# Sequence changes in a minibinder against an antibiotic biosynthesis monooxygenase

The target is an antibiotic biosynthesis monooxygenase from Pseudomonadota.

Target sequence: MSDQIEVVAVLQAKPGHEAALEAAAKACIAPTRAENGCISYVLHVDTNKAGKLVFIESWTDKPALDAHMQTAHFKTLAGQLEELVDGGASAVTIDVLKKIA

Starting binder sequence: DELKEELEKLYEEVEEFDELDEEEIEKNEEKLDDLLDKLDKGNKAFKAVIKIEYKIAMASNPDIEALKAEIEKILEIVEKEIEKQQ

Predicted complex (target, then binder):
């Protein structure tokens, strides 16, 4: 098994906060892609649900993901989730996955 | 002071984890969330960061010892925040 990991994070904006959540998430993209160990970091919007955003990420290993969580840009976005996400930070779903095929 | 005592109980629970018991770990997370609600109300950003870090720790650590180590690091961050407010 490779050490590479995949992350899927799903965020649903509170009604009326869709643009703000999108802007906050977008601000995290460039600095994250510059991190050592970030293979890909891509933000998606659901085509059927207004304000539903999905990050699909690849990291070289767990230590790379751990380092990401210590960055200022990660903490900035994470700190905004209580105000912007429907259900607050607790409602964010995160799956950490291994590619098997 | 009361918060620090509550935090010590959370540390004790984590030290006793000997397998990936999802229910037991989720109870620890819930107690931490309750503790964070008692911190300075203006610190919602801190609370949100801690919640996300705990979620990632649970999602990314299939080994109980690695999970305990990550949760303990999260609790240390909370301890420092409690000390800052006292």
């Amino acid at each position: 098994m490779s050490d590479q990991i995949e992350v899927v994070a799903v965020l649903q904006a509170k009604p009326g906060h869709e643009a703000a959540l999108e802007a906050a998430a977008k601000a995290c993209i460039a600095p994250t892609r510059a991190e050592n160990g970030c293979i890909s970091y891509v933000l998606h919007v659901d085509t059927n649900k207004a304000g539903k955003l999905v990050f699909i990420e690849s990291w070289t290993d767990k230590p790379a993901l751990d380092a990401h969580m210590q960055t200022a840009h990660f903490k900035t976005l994470a700190g905004q989730l209580e105000e912007l996400v429907d259900g607050g930070a607790s409602a964010v779903t995160i799956d950490v996955l291994k590619k098997i095929a | 002071d009361e918060l620090k005592e509550e935090l010590e109980k959370l540390y004790e629970e984590v030290e006793e984890f000997d397998e990936l018991d999802e229910e037991e770990i989720e109870k620890n997370e819930e107690k931490l969330d309750d503790l964070l609600d008692k911190l300075d109300k203006g610190n919602k950003a801190f609370k949100a960061v801690i919640k996300i870090e705990y979620k990632i720790a649970m999602a990314s650590n299939p080994d109980i010892e690695a999970l305990k180590a990550e949760i303990e690091k999260i609790l240390e961050i909370v301890e420092k925040e409690i000390e800052k407010q006292q």

All structures and binding outcomes described here are predicted by computation, and none has been measured experimentally.

## 1. V49I/K55P

In the binder's third helix, Val49 grazes target Lys75 and Ala78, while Lys55 lies against target Ser90 and hydrogen-bonds to its backbone. Mutating both gives a candidate far inferior by the score to the starting design, which remains the parent. No reliable binding pose emerges. Proline probably disrupts the helix and cannot supply the hydrogen bond, although its effect is not separated from that of V49I.

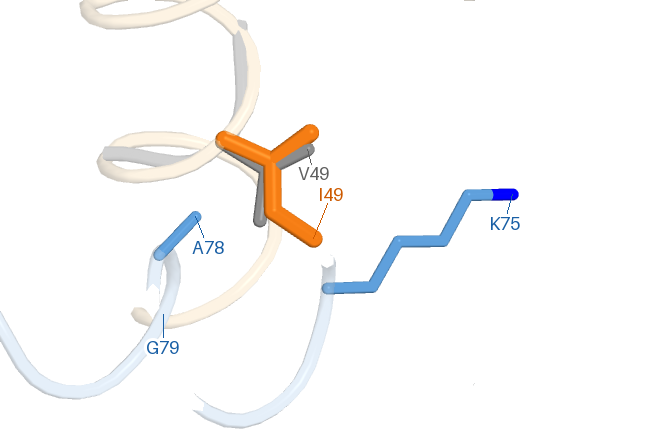
V49I, overlaid on the parent's pose, with the old side chain gray, the new one orange, and target Lys75, Ala78 and Gly79 blue. These views use one predicted model apiece and draw its polar contacts as dashes; the discussion ignores those that don't recur across predictions.

## 2. K55H/E70A

Histidine replaces the lysine that bonds to target Ser90, and alanine replaces binder Glu70, which forms a salt bridge from helix 4 to target Lys62 near the like-charged Asp66. The candidate greatly underperforms in silico and cannot be placed on the target with confidence. Histidine may be too short to reach the Ser90 backbone, but either mutation could be responsible.

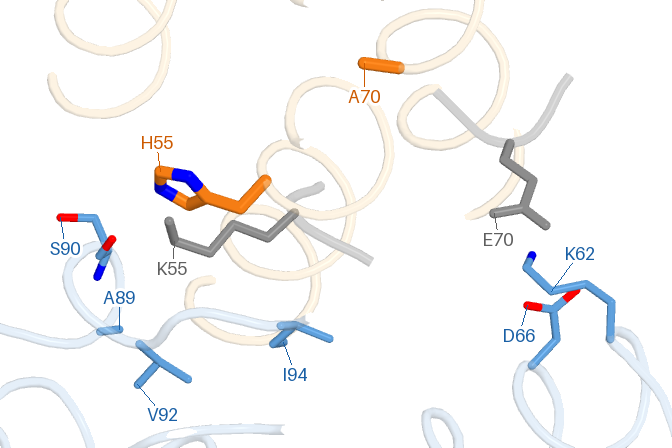
K55H/E70A with target Lys62, Asp66 and Ser90.

## 3. E53L

Binder Glu53, in helix 3, makes only glancing contact with target Met69. With leucine here, the candidate outperforms the parent in silico and takes its place. Leu53 rests against target Met69 and Phe74, and binder Ala48 gains contact with target Gly79. A nonpolar side chain likely suits the methionine and the aromatic ring better than a carboxylate, which is costly to remove from water.

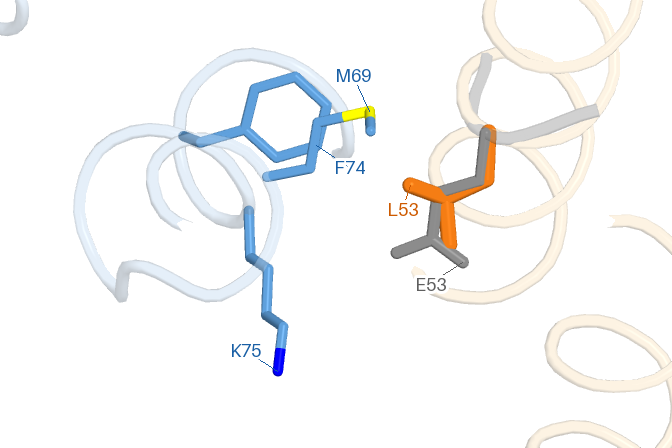
E53L beside target Met69, Phe74 and Lys75.

## 4. A48V

This mutation enlarges binder Ala48, the helix 3 residue now touching target Gly79. By the score, the result is far inferior. Val48 meets target Ala78 and the pose shifts: binder Ala45 loses target Gly79, and binder Val49 trades target Lys75 and Ala78 for Phe74. The branched side chain seems too bulky for so close an approach between helices.

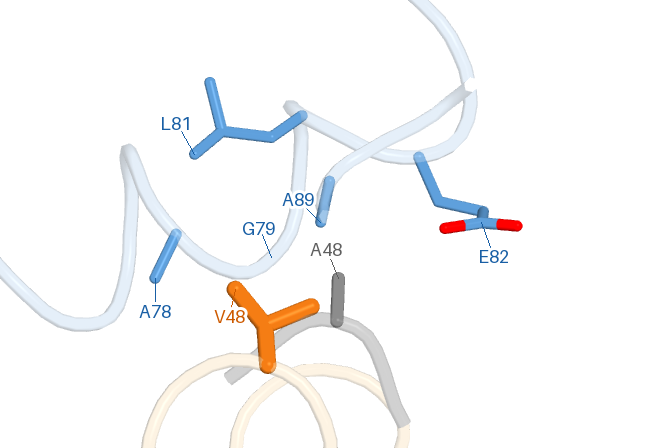
A48V among target Ala78, Gly79, Leu81, Glu82 and Ala89.

## 5. A48G/S60A

Two helix 3 residues shrink: Ala48, next to target Gly79, and Ser60, which contacts target Lys62 and Val96. The pair is superior by the score and is carried forward. Gly48 only brushes target Ala78 and Ala89, Ala60 keeps the Val96 contact, and binder Glu70 loses its salt bridge to Lys62. Glycine may ease a tight fit and alanine may better match the nonpolar valine, but neither can be credited alone.

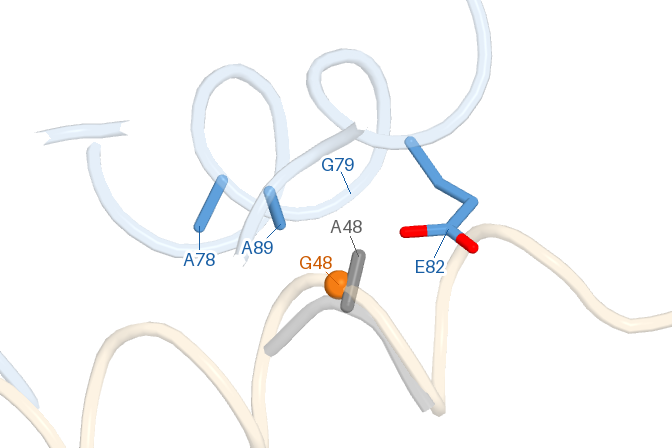
A48G near target Ala78, Gly79, Glu82 and Ala89.

## 6. I52Y

Binder Ile52, midway along helix 3, occupies a hydrophobic pocket formed by target Phe74, Ala78, Leu81, Ala89 and Val92. Tyrosine at this position underperforms in silico by a wide margin. It reaches target Ile94 but loses both alanines, while binder Leu53 and Ile56 lose Phe74. The large, hydroxyl-bearing ring probably fits poorly and disturbs its neighbours.

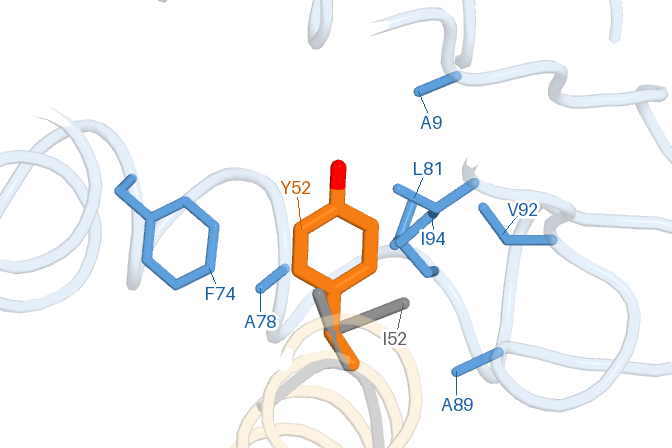
I52Y among target Phe74, Ala78, Leu81, Ala89, Val92 and Ile94.

## 7. K44M/I52K

Binder Lys44, which begins helix 3 beside target Glu82 and Glu83, becomes methionine, and the pocket residue Ile52 becomes lysine. The candidate is far inferior by the score, with no dependable pose. Burying a charge among hydrophobic residues is a likely cause, and removing a positive charge near the glutamates may contribute.

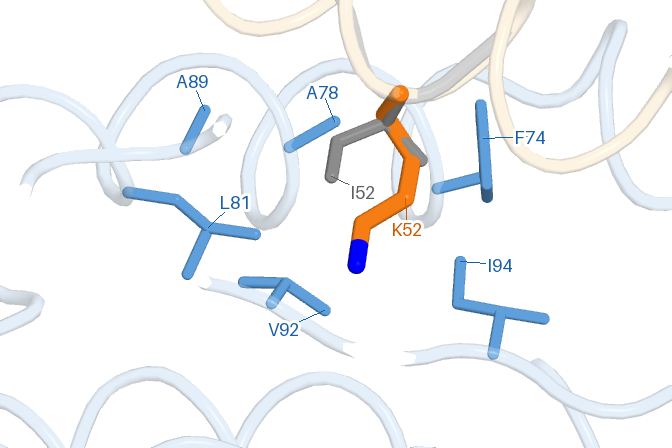
I52K, overlaid on the parent's pose, with target Phe74, Ala78, Leu81, Ala89, Val92 and Ile94.

## 8. A59R

Near the end of helix 3, binder Ala59 touches the target's strand residues Ile94 and Val96. Arginine performs about level with the parent in silico and is not retained. It hydrogen-bonds to the Ile94 backbone and keeps contact with Val96, while binder Ile52 loses target Ala89. The site apparently has room for a long side chain, though the new bond brings no net gain.

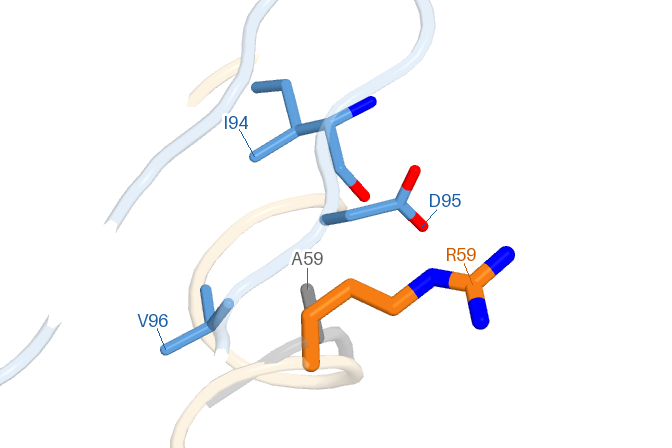
A59R alongside target Ile94, Asp95 and Val96.

## 9. D33N/K84A

Binder Asp33, in helix 2, just reaches target Ser90, and Lys84, in helix 4, has no persistent target contact. Mutated together, they yield a candidate that is superior by the score and becomes the parent. Asn33 and Ala84 remain just as peripheral, but binder Lys51 gains contact with target Glu82. Removing the aspartate's charge might free that lysine, although the contacts at the mutated sites do not explain the gain.

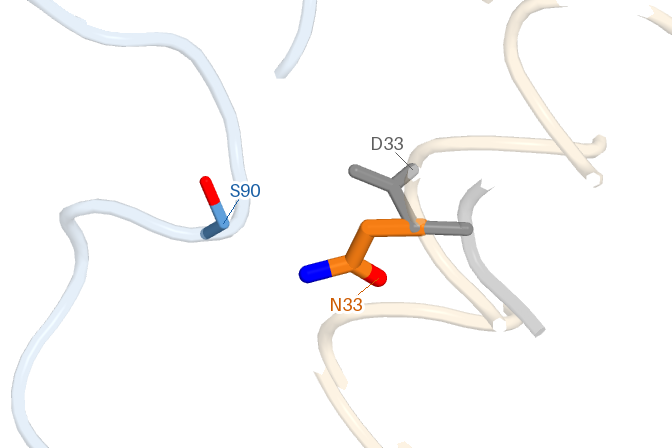
D33N near target Ser90.

## 10. L53Q

Glutamine replaces binder Leu53, which covers target Met69 and Phe74. This candidate underperforms in silico. Gln53 retains Phe74 but loses Met69, and binder Lys47 takes over from Lys44 at target Glu82. As with the original glutamate, a polar side chain appears less suited to this patch than leucine.

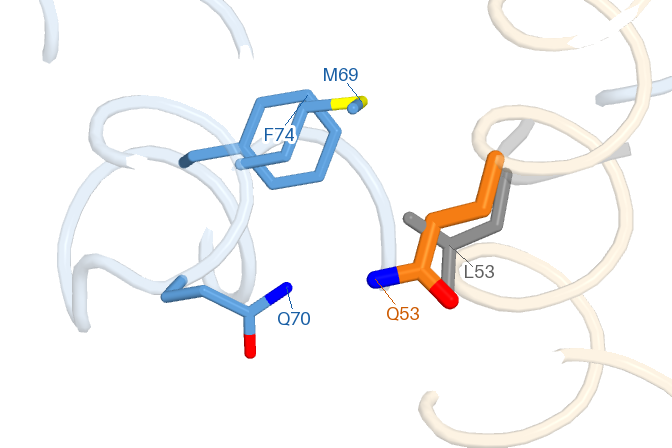
L53Q with target Met69, Gln70 and Phe74.

## 11. L53Q/N61Y

The same mutation opposite target Met69 and Phe74 is joined by one at binder Asn61, a loop residue hydrogen-bonded to target Lys62. By the score, the combination is far inferior to the parent. Gln53 bonds to the Met69 backbone and touches Phe74, while Tyr61 scarcely reaches Lys62. Since L53Q alone costs less, N61Y probably adds to the penalty, through the lost bond or a poor fit in the loop.

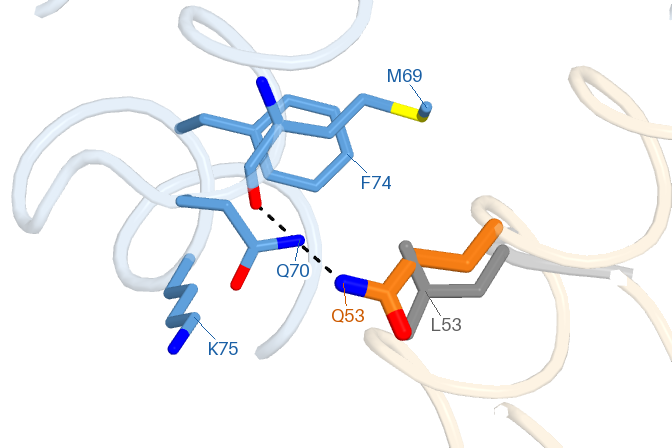
L53Q with target Met69, Gln70, Phe74 and Lys75.

## 12. L53Q/I56V

Binder Leu53 and Ile56, a helical turn apart, share target Met69 and Phe74, and Ile56 also contacts target Ile94. The double mutant underperforms in silico. Gln53 merely skims target Met69 and Gln70, while Val56 contacts target Leu65, Met69 and Ile94. At target Lys62, binder Glu70 regains its salt bridge and Asn61 loses its hydrogen bond. Neither mutated residue now covers Phe74, a plausible cost, but the decline is broadly like that of L53Q alone.

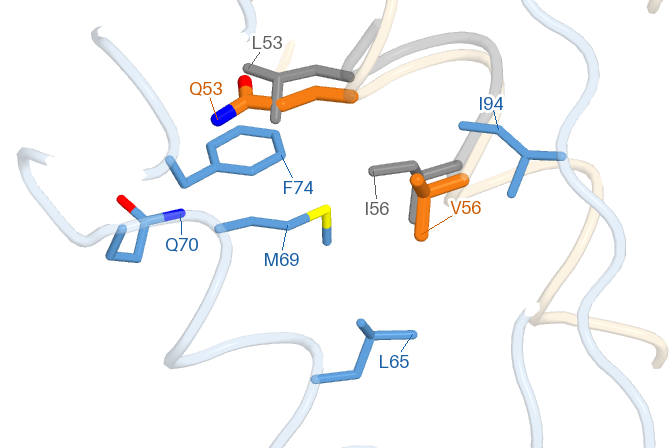
L53Q/I56V with target Leu65, Met69, Gln70, Phe74 and Ile94.

## 13. V49T

In the parent, binder Val49 sits against target Lys75 and Ala78. Threonine, similar in shape, proves inferior by the score. It makes only faint contact with those residues and with target Gly79. Exchanging a methyl for a hydroxyl probably weakens nonpolar contact with the alanine and the lysine's hydrocarbon chain.

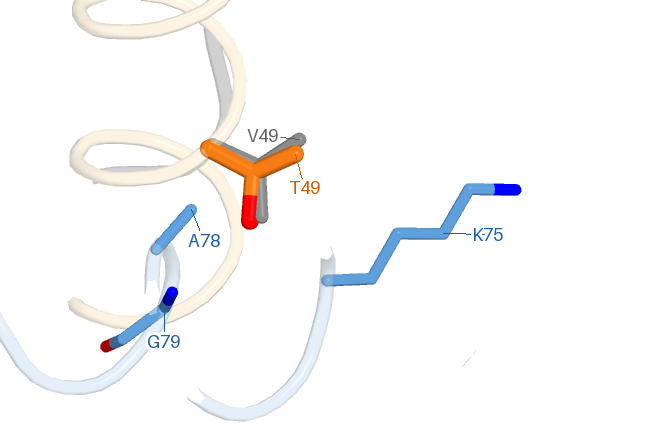
V49T opposite target Lys75, Ala78 and Gly79.

## 14. V49T/E83K

Threonine again replaces the valine facing target Lys75 and Ala78, now with a charge reversal at the binder's own Glu83, a helix 4 residue without lasting target contact. The candidate underperforms the parent in silico. Thr49 again touches only lightly and Lys83 finds no stable partner on the target, so V49T likely accounts for the decline.

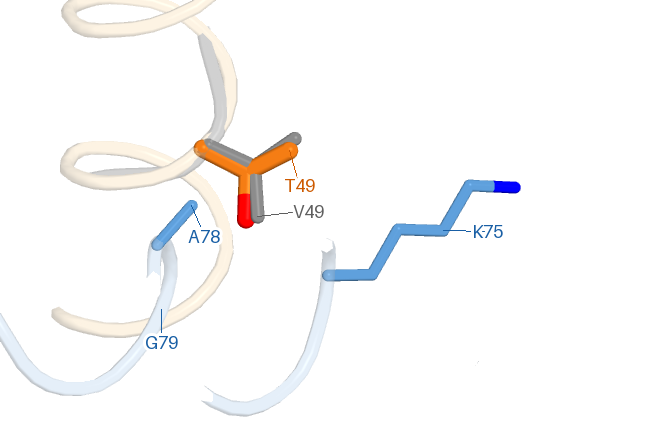
V49T in the double mutant, with target Lys75, Ala78 and Gly79.

## 15. K44I/I52W

These mutations replace binder Lys44, beside target Glu82, and Ile52, in the hydrophobic pocket. The result is far inferior by the score. Ile44 contacts target Glu82 and Glu83. Trp52 adds target Leu77 and Ile94 but loses Ala89, and binder Lys55 loses target Val92. The indole may overfill the pocket despite its wider reach, and the lost charge at position 44 may also matter.

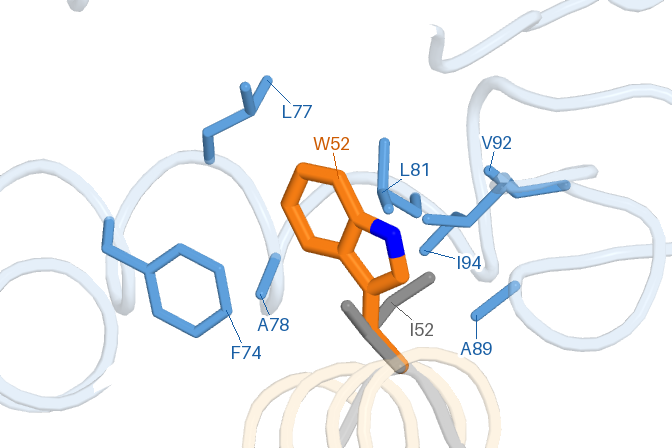
I52W among target Phe74, Leu77, Ala78, Leu81, Ala89, Val92 and Ile94.

## 16. K44T/V49P

Threonine replaces binder Lys44 at target Glu82, and proline replaces binder Val49 at target Lys75 and Ala78. In silico, the candidate underperforms severely. Thr44 makes no sustained contact, Pro49 lies against target Ala78 and Gly79, and binder Ala45, Ile52 and Leu53 lose target Gly79, Ala89 and Phe74, respectively. Distortion of helix 3 by proline would fit these scattered losses, though K44T may share responsibility.

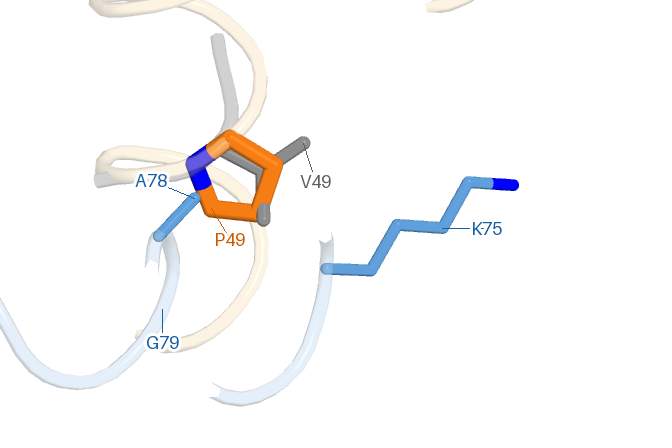
V49P opposite target Lys75, Ala78 and Gly79.

## 17. F17L/I56T

Binder Phe17 lies in a loop without stable target contact, whereas Ile56 spans target Met69, Phe74 and Ile94. Mutating both leaves the design inferior by the score. Thr56 keeps only Met69, Leu17 stays off the interface, and binder Asn61 loses its bond to target Lys62. Reduced hydrophobic coverage at position 56 is a likely reason, but an effect of F17L on the fold cannot be excluded.

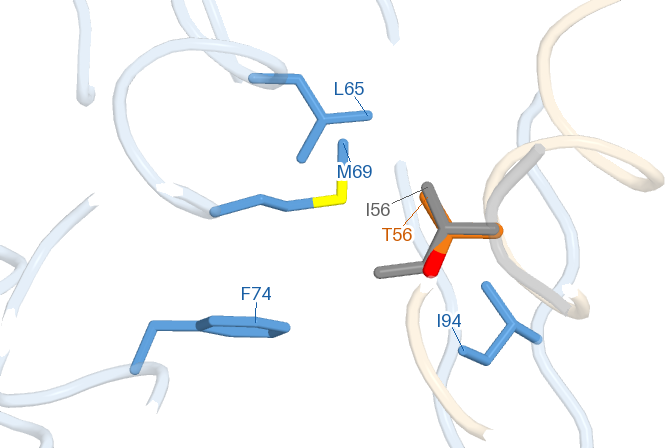
I56T with target Leu65, Met69, Phe74 and Ile94.

## 18. N43T

Binder Asn43, in the loop just before helix 3, has no consistent contact with the target. The threonine variant greatly underperforms in silico. Thr43 does not engage the target either, yet binder Lys44 loses target Glu82 and binder Ala59 loses target Ile94. These contacts hardly explain so large a decline; asparagine may support a loop conformation that positions the helix.

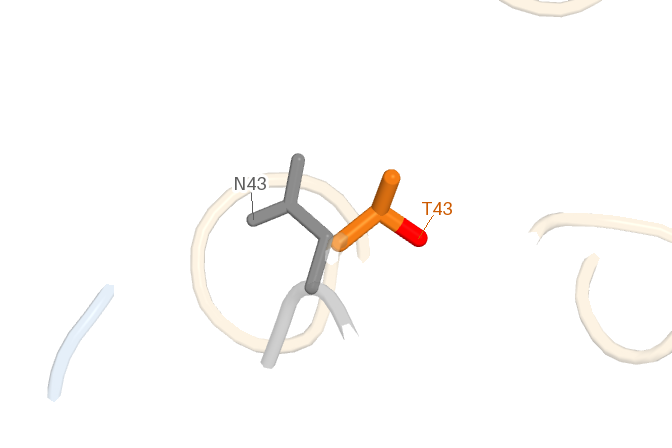
N43T, with no target residue near enough to be drawn.

## 19. I52F/K55Q

Phenylalanine replaces binder Ile52 in the pocket, and glutamine replaces binder Lys55, which bonds to the backbone of target Ser90 and touches Val92. The candidate is far inferior by the score. Phe52 exchanges target Ala89 for Ile94, Gln55 keeps the hydrogen bond but loses Val92, and binder Ala59 loses target Val96. The two effects are not separated, but every aromatic residue tried at position 52 accompanies a large decline, suggesting a mismatch in shape.

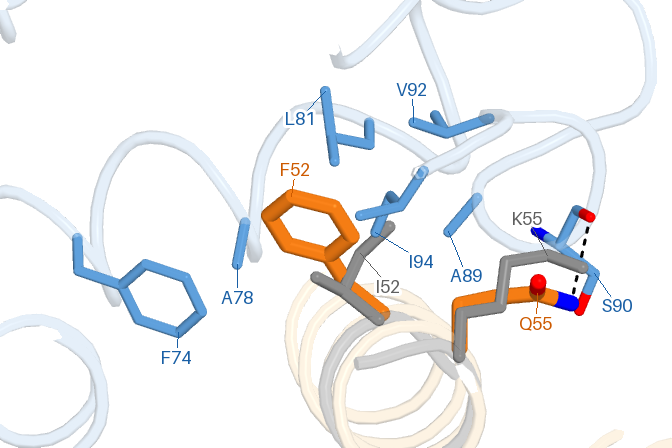
I52F/K55Q with target Phe74, Ala78, Leu81, Ala89, Ser90, Val92 and Ile94.

## The final design and what the target favors

The best design is candidate 9, which carries D33N/A48G/E53L/S60A/K84A. It far outperforms the starting design in silico, and its interface is predicted with confidence.

Final binder sequence: DELKEELEKLYEEVEEFDELDEEEIEKNEEKLNDLLDKLDKGNKAFKGVIKILYKIAMAANPDIEALKAEIEKILEIVEKEIEAQQ

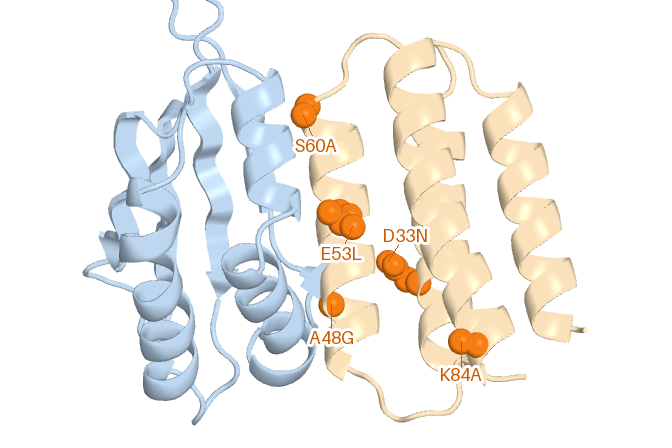
The final complex, with the target pale blue, the binder pale orange and side chains that differ from the start as orange spheres.

The predictions favor an aliphatic face on binder helix 3. Ile52 fills the target pocket of Phe74, Ala78, Leu81, Ala89 and Val92. Binder Leu53 and Ile56 cover target Met69 and Phe74, with Ile56 extending to Ile94, and binder Val49 meets target Lys75 and Ala78. Of the retained mutations, only E53L is shown to help on its own. Small binder residues flank this face: Ala45 and Gly48 near target Gly79 and Ala78, and Ala59 and Ala60 against target Val96, although position 59 also tolerates arginine.

Polar residues complete the modelled interface. Binder Lys55 bonds to the backbone of target Ser90, binder Asn61 bonds to target Lys62, and binder Lys44 and Lys51 meet target Glu82, with Lys51 forming a salt bridge. The salt bridge from binder Glu70 appears dispensable.

The predictions disfavor added bulk at binder position 48, polar replacements at 49 and 53, and threonine in place of Asn43. They also argue against aromatic or charged residues at 52, threonine at 56, tyrosine at 61, replacement of Lys55 and proline within helix 3, although most of that evidence comes from paired mutations.